Designing a minibinder against a Eubacteriales copper chaperone

The starting design was an 84-residue minibinder with four helices, modelled with helix 2 lying across the strands of its target, a copper chaperone from Eubacteriales.

Target sequence: MESQLILTVNALTEDCAQTIKNALIRINGVENVIINIENKKIYIEYDDEKINEKLIRETIEDEGYEVK

Starting design: SEEEEREKEIEELLSELKKAQEAQEMMFLFKRILKVMGVSKEEIERIMRKVREEFRKNEKNKKKQRNFVLDLLKSVKEKLRKKQ

Predicted complex (target, then binder):
């Protein structure tokens, strides 16, 4: 089933946005990633039968970014 | 209260939707608002099929895309109010 997640990463910049997007799109079950640098938000659509919010958060944190 | 928190979330998402510059962001936020309003999964799927088709027709016109979903939210909100 498709689920939506909105995460805030205060340190979002153009460079880190690409890094985060690349890391997330590799995850089996992530269907779409939209990043808005102006409001510091990452919008994720994912299949909750394949992955969960914890994995998504951990992926961003493993890249070195704090998620709110 | 839960109702006040839900209404605050909808207003925040609506503010973001009004500022959105990309079709994917508009559709994401619009779908999220429908979920928070309590629209059923089946109805959301039906609505999103209509939204995707309309966005395809107006691929180069972000104003029409945004106005379409904003107007549709007003219609959905009114329909939900009348069921009470």
């Amino acid at each position: 089933m498709e689920s939506q997640l909105i995460l805030t990463v205060n340190a979002l910049t153009e460079d880190c946005a690409q890094t985060i997007k690349n890391a997330l799109i590799r995850i089996n079950g992530v269907e779409n990633v939209i990043i808005n640098i102006e409001n510091k938000k990452i919008y994720i659509e994912y299949d909750d039968e394949k992955i969960n919010e914890k994995l998504i958060r951990e992926t961003i944190e493993d890249e070195g970014y704090e998620v709110k | 209260s839960e109702e006040e928190e839900r209404e605050k979330e909808i207003e925040e998402l609506l503010s973001e939707l009004k500022k959105a510059q990309e079709a994917q962001e508009m559709m994401f936020l619009f779908k999220r608002i429908l979920k928070v309003m309590g629209v059923s999964k089946e109805e959301i799927e039906r609505i999103m099929r209509k939204v995707r088709e309309e966005f395809r027709k107006n691929e180069k016109n972000k104003k029409k895309q945004r106005n379409f979903v904003l107007d549709l939210l007003k219609s959905v909100k009114e329909k939900l109010r009348k069921k009470q």

On helix 2, binder F28 sat among target Q4, I6, I34, Y43, I44 and E45, flanked by binder Q24, E25, L29, K31 and R32. From helix 1, binder E16 reached target K41 and Y43, while the binder's own K41, on helix 3, rested against target M1.

All structures and effects on binding here were computed, not measured, and may be mistaken. Each variant was made from the baseline, meaning the best design up to that point, and every change refers to the binder.

1. F28L replaced the helix 2 phenylalanine, which lay against target I6, I34 and Y43 and made a backbone hydrogen bond with target Q4. The change was predicted to weaken binding greatly, and the variant could not be placed reliably on the target. Leucine is also hydrophobic, but it probably lacked the broad, flat surface needed to cover this patch.

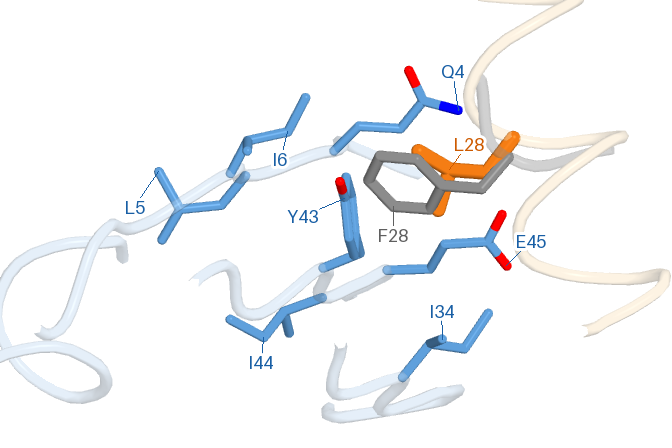
F28L near target Q4, I6, I34 and Y43, with the old side chain in gray, the new one in orange and target residues in blue. Each close-up shows one of several predicted models, with close polar atoms joined by dashes; some don't hold up in repeat predictions, and the text doesn't count them.

2. R32Q altered a helix 2 arginine that made a backbone hydrogen bond with target Q4. The modelled interaction got much weaker, with no dependable bound arrangement. That bond alone does not explain the loss, though arginine's reach or its flat guanidinium group may have mattered.

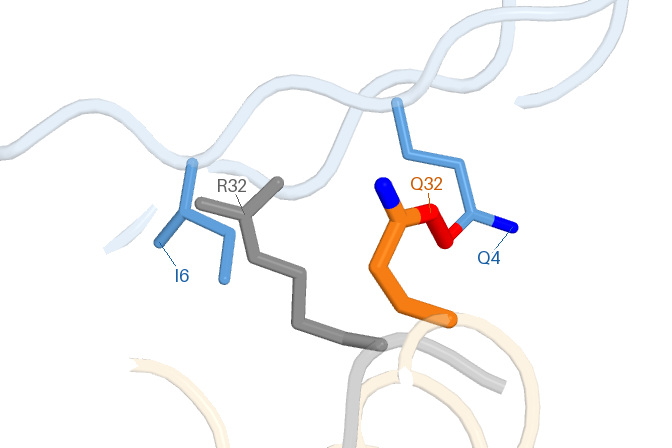
R32Q beside target Q4 and I6.

3. Q24E put a charge on a helix 2 residue that leaned against target I34. This variant was expected to be a stronger binder and became the baseline. E24 kept the I34 contact and added a hydrogen bond to target N32. Glutamate has nearly the shape of glutamine, so it likely preserved the fit while offering the asparagine amide a better acceptor.

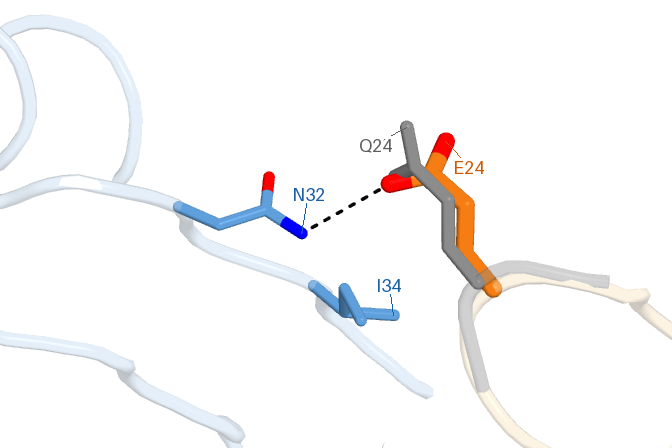
Q24E with target N32 and I34.

4. R32Y exchanged the arginine, which now lay against target Q4 as well as making the backbone hydrogen bond, for an aromatic residue. The modelled interaction got stronger, and Y32 was carried forward with E24. Tyrosine retained the Q4 contacts and also reached target I6, suggesting that its ring covered more of the hydrophobic surface. Nearby, binder K35 gained a hydrogen bond to target Q4, while binder K31 lost its salt bridge with target E45.

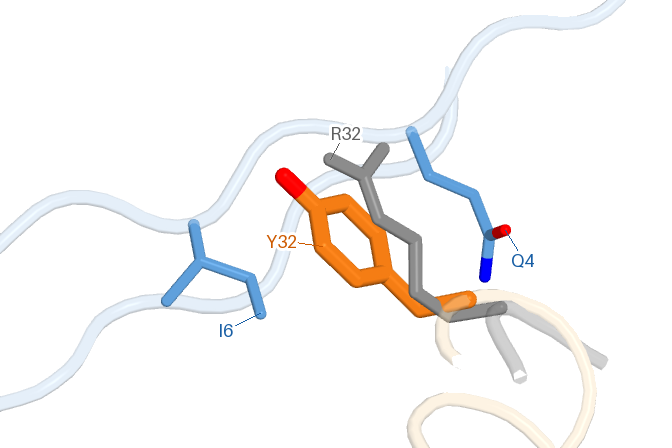
R32Y next to target Q4 and I6.

5. E25Y, F28M and K41A were made together. Binder E25 had hydrogen bonded to target N36 and Y43, F28 had covered the central patch, and binder K41 had only grazed target M1. The combination was predicted to weaken binding severely, and no convincing complex emerged. Losing the ring at 28 or the carboxylate at 25 could have been responsible, but the effects could not be separated.

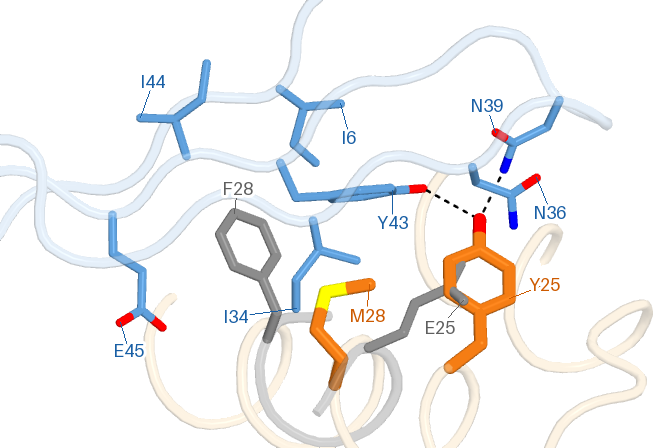
F28M and E25Y among target I6, I34, N36 and Y43.

6. L29V shortened a helix 2 leucine that rested on target Y43. The result was expected to be a much weaker binder. Valine still touched Y43, and binder K31 regained its salt bridge with target E45. However, the hydrogen bonds from binder E25 to target Y43 and binder F28 to target Q4 disappeared, as did the packing of K31 against Q4. A shorter, beta-branched residue, less suited to a helix, may have disturbed how its neighbours sat.

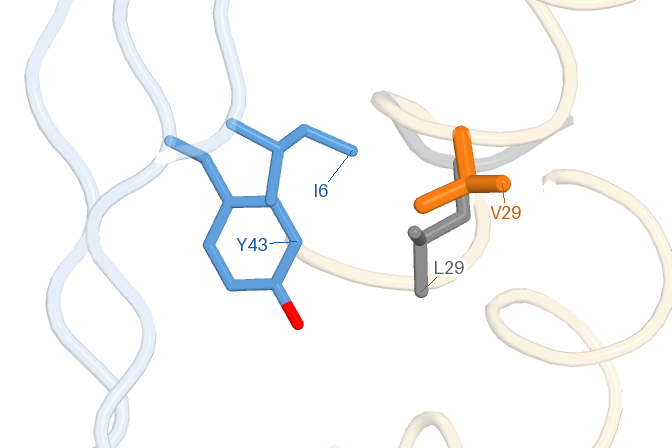
L29V with target I6 and Y43.

7. E16D, K31A and K35L changed helices 1 and 2. Binder E16 had brushed target N39, K41 and Y43, while both binder lysines had formed salt bridges with target E2 and contacted target Q4. The modelled interaction got weaker. A31 made no lasting contact, L35 only skimmed Q4, and binder F28 lost its backbone hydrogen bond. Binder D16 and E12 paired with target K41, and binder K41 bonded to the backbone of target E2, but these gains apparently did not make up for the losses along helix 2.

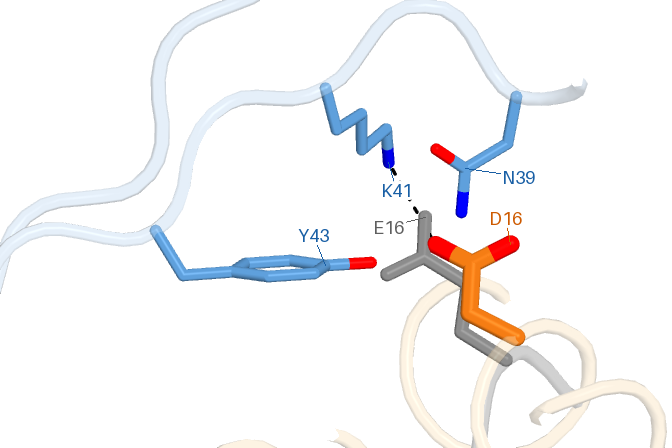
E16D near target N39, K41 and Y43.

8. E24K, E25N and Y32T all fell on helix 2, where E24 had touched target I34, E25 had bonded to target N36 and Y43, and Y32 had covered target Q4 and I6. Together they were predicted to weaken binding. The binder shifted: K24 grazed target N32, N25 bonded to N32 and lay against I34, and T32 stayed on Q4 and I6. Helix 1 picked up contacts, but binder F28 lost target I6 and its backbone bond, and binder L29 left target Y43. The new seating probably fitted the central patch less well, though no single change could be blamed.

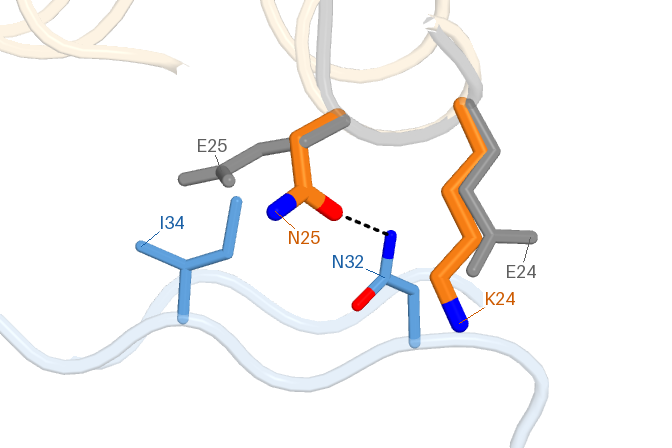
E25N and E24K near target N32 and I34, with the old binder laid onto the new pose.

9. F28L was tried on the baseline carrying E24 and Y32, where the phenylalanine still spanned target Q4, I6, I34 and Y43. This variant was expected to be a far weaker binder, again without a trustworthy placement. The improvements on either side evidently could not stand in for the central ring.

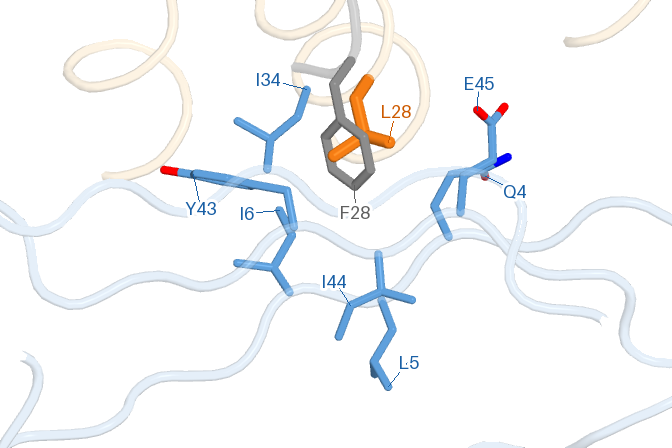
F28L among target Q4, I6, I34, Y43 and E45.

10. Y32L put an aliphatic side chain where tyrosine had contacted target Q4 and I6. The modelled interaction became much weaker. Leucine touched Q4 but no longer I6, and the backbone hydrogen bonds from binder positions 28 and 32 to Q4 were both lost, although binder K35 gained contacts with target E2 and Q4. Hydrophobicity alone seemed insufficient without tyrosine's length and flat shape.

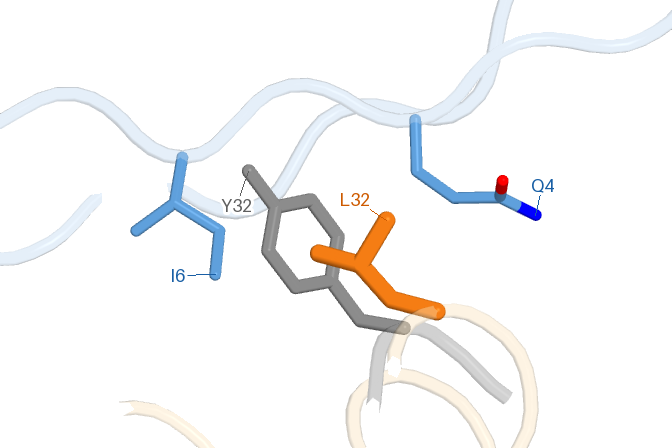
Y32L beside target Q4 and I6.

11. E24D, E25N and K35E came as a set. Binder E24 had rested on target I34, E25 had bonded to target N36 and Y43, and K35 had engaged target E2 and Q4. The set was predicted to weaken binding sharply, leaving the binder with no well-defined position. Repulsion between binder E35 and target E2 was one plausible cause, and the shorter reach at 24 and 25 was another.

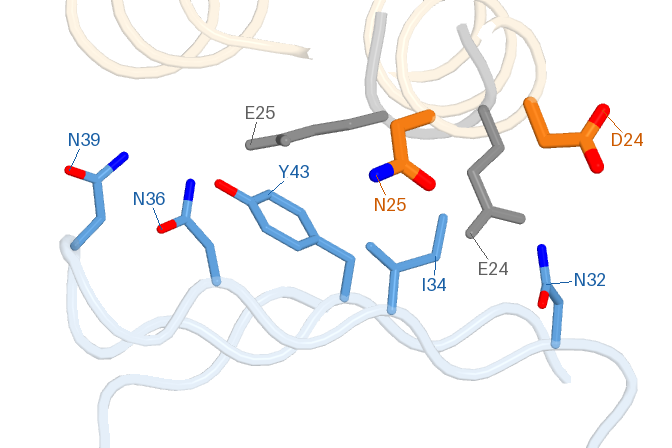
E25N and E24D with target N32, I34, N36 and Y43.

12. Y32N swapped the ring lying on target Q4 and I6 for a small amide. The variant was expected to be a much weaker binder, and its placement was too uncertain to read contacts from. As with glutamine earlier, a polar amide probably could not supply the surface that tyrosine or arginine offered.

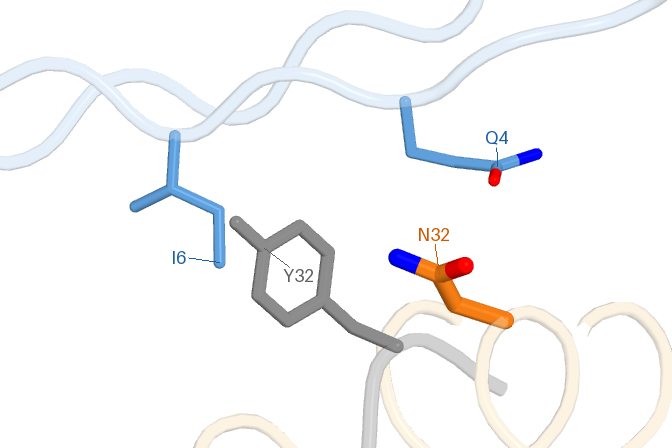
Y32N near target Q4 and I6.

13. F28W enlarged the ring that sat among target Q4, I6, I34, Y43, I44 and E45. The modelled interaction got weaker, though less drastically than with leucine. Tryptophan kept most of these contacts, adding target L5 and dropping E45. Binder K31 paired with E45 and binder K35 settled against Q4, but binder E25 lost its hydrogen bond to Y43. The site appeared to accept another aromatic ring while fitting phenylalanine better.

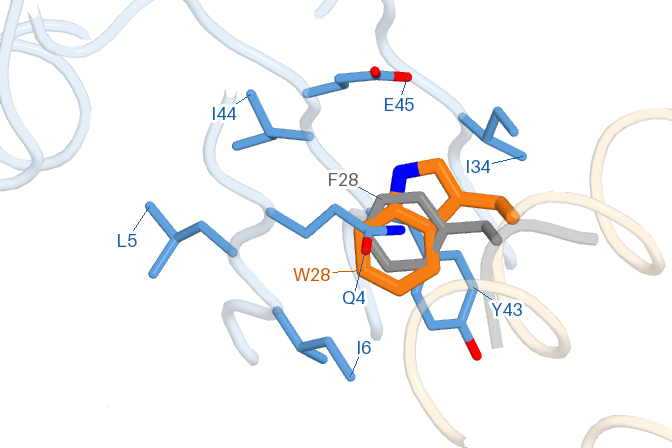
F28W among target Q4, L5, I6, I34 and Y43.

14. K35E, this time alone, reversed the charge of the helix 2 lysine that formed a salt bridge with target E2 and a hydrogen bond with target Q4. It was predicted to weaken binding greatly, and no reliable complex was obtained. An attraction to E2 had likely become a repulsion, which could also have been enough to account for variant 11.

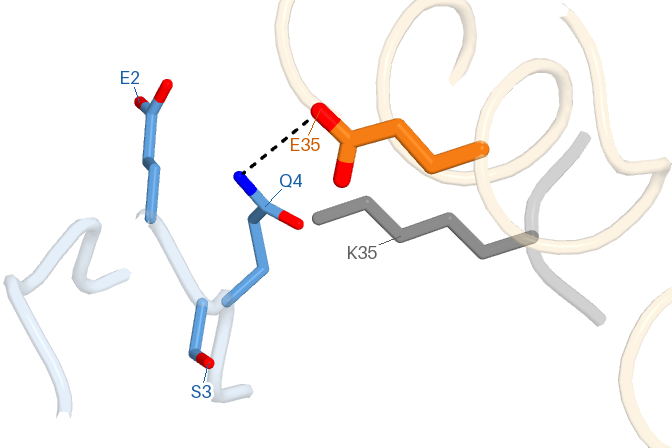
K35E with target E2, S3 and Q4.

15. A20S, A23P and K74E changed, respectively, the loop before helix 2, the beginning of that helix and helix 4. None of the old residues had a persistent contact with the target. This variant was expected to be a stronger binder, and all three changes entered the baseline. The new residues also stayed clear of the target, and binder E25 lost its hydrogen bond to target Y43, so the contacts did not explain the gain. Serine can cap a helix and proline often suits its first turn, so they may have steadied helix 2, but none of the three was tested alone.

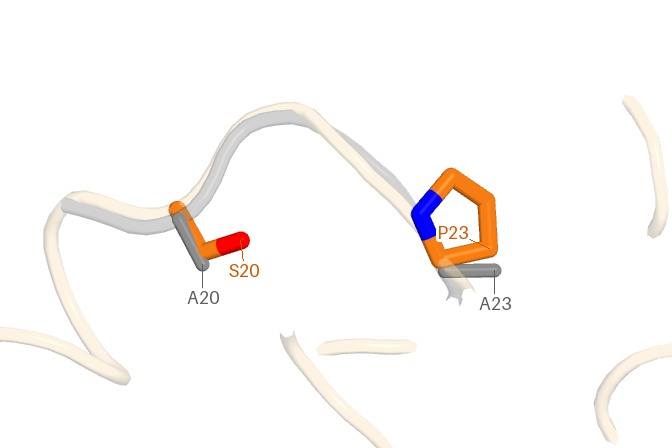
A20S and A23P, with no target residue close enough to be drawn.

16. S75K altered a helix 4 serine away from the interface. The modelled interaction stayed about the same, so the baseline kept serine. Lysine did not engage the target either, which probably explained the neutral result, even though binder E16 now touched target N39 and binder K41 touched target M1.

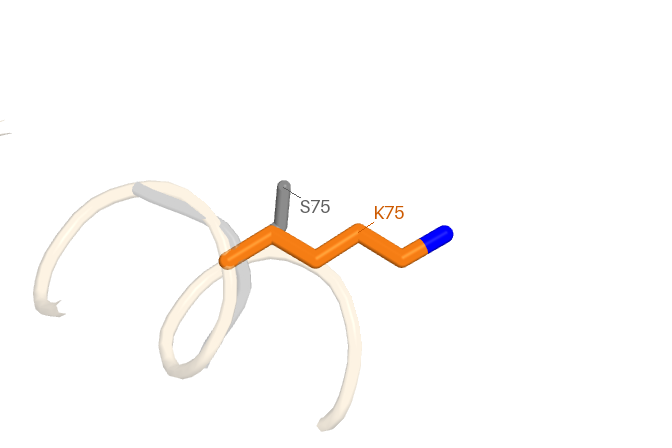
S75K, with no target residue near enough to show.

17. K8E, R46E and L80V affected helices 1, 3 and 4, at positions with no sustained target contact. They were predicted to leave binding essentially unchanged and were not kept. The replacements likewise stayed off the target, while binder E16 gained a contact with target N39. These sites seemed tolerant, at least of this combination.

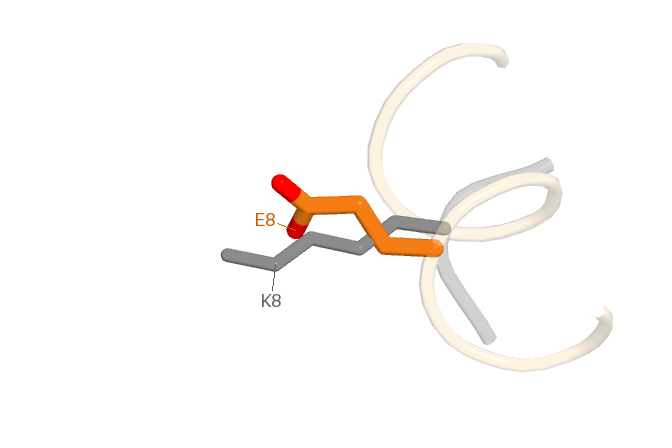
K8E, with no target residue within drawing range.

18. E25Q removed the charge from the helix 2 glutamate that hydrogen bonded to target N36 and lay against N36 and Y43. The modelled interaction got far weaker. Yet glutamine bonded to both of those residues, and binder E16 gained bonds to target K41 and Y43. Binder L29 did lose its packing against Y43, which may have mattered, but the contacts did not clearly account for so large a drop.

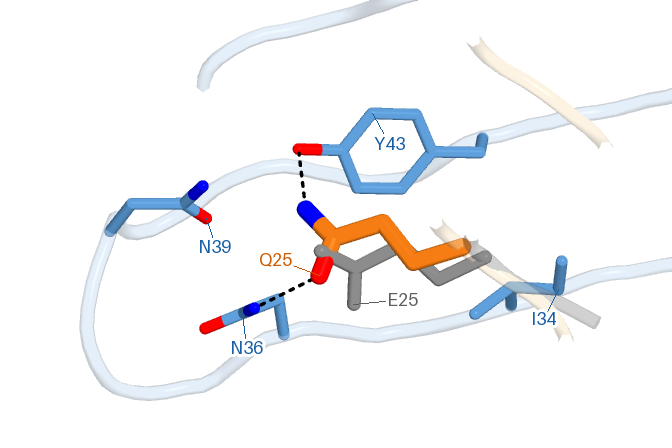
E25Q near target I34, N36, N39 and Y43.

The best design overall was variant 15, carrying A20S, A23P, Q24E, R32Y and K74E. It was expected to be a much stronger binder than the starting design, and its interface was predicted with confidence.

Final design: SEEEEREKEIEELLSELKKSQEPEEMMFLFKYILKVMGVSKEEIERIMRKVREEFRKNEKNKKKQRNFVLDLLESVKEKLRKKQ

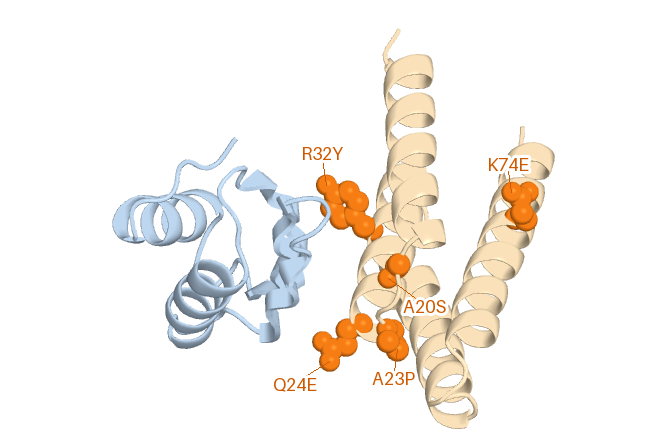
The whole final complex, with the target in pale blue, the binder in pale orange and side chains that differ from the start as orange spheres.

For this target, the predictions favored a helix laid across the strand surface around target I6, I34 and Y43. Three binder positions formed the core: phenylalanine at 28 in the middle of the patch, leucine at 29 against target Y43, and tyrosine at 32 reaching target Q4 and I6. On one side, they favored glutamates at binder 24 and 25, facing target N32 and N36. On the other, they favored lysines at binder 31 and 35, near target E2 and Q4, although only 35 was tested alone. Away from the interface, binder S20, P23 and E74 were favored as a group.

The changes to avoid in the binder, according to the predictions, were a non-aromatic or larger residue at 28, valine at 29, leucine or an amide at 32, a neutral amide at 25, and a negative charge at 35. Extra polar contacts from helix 1 did not rescue predicted binding when helix 2 lost its own.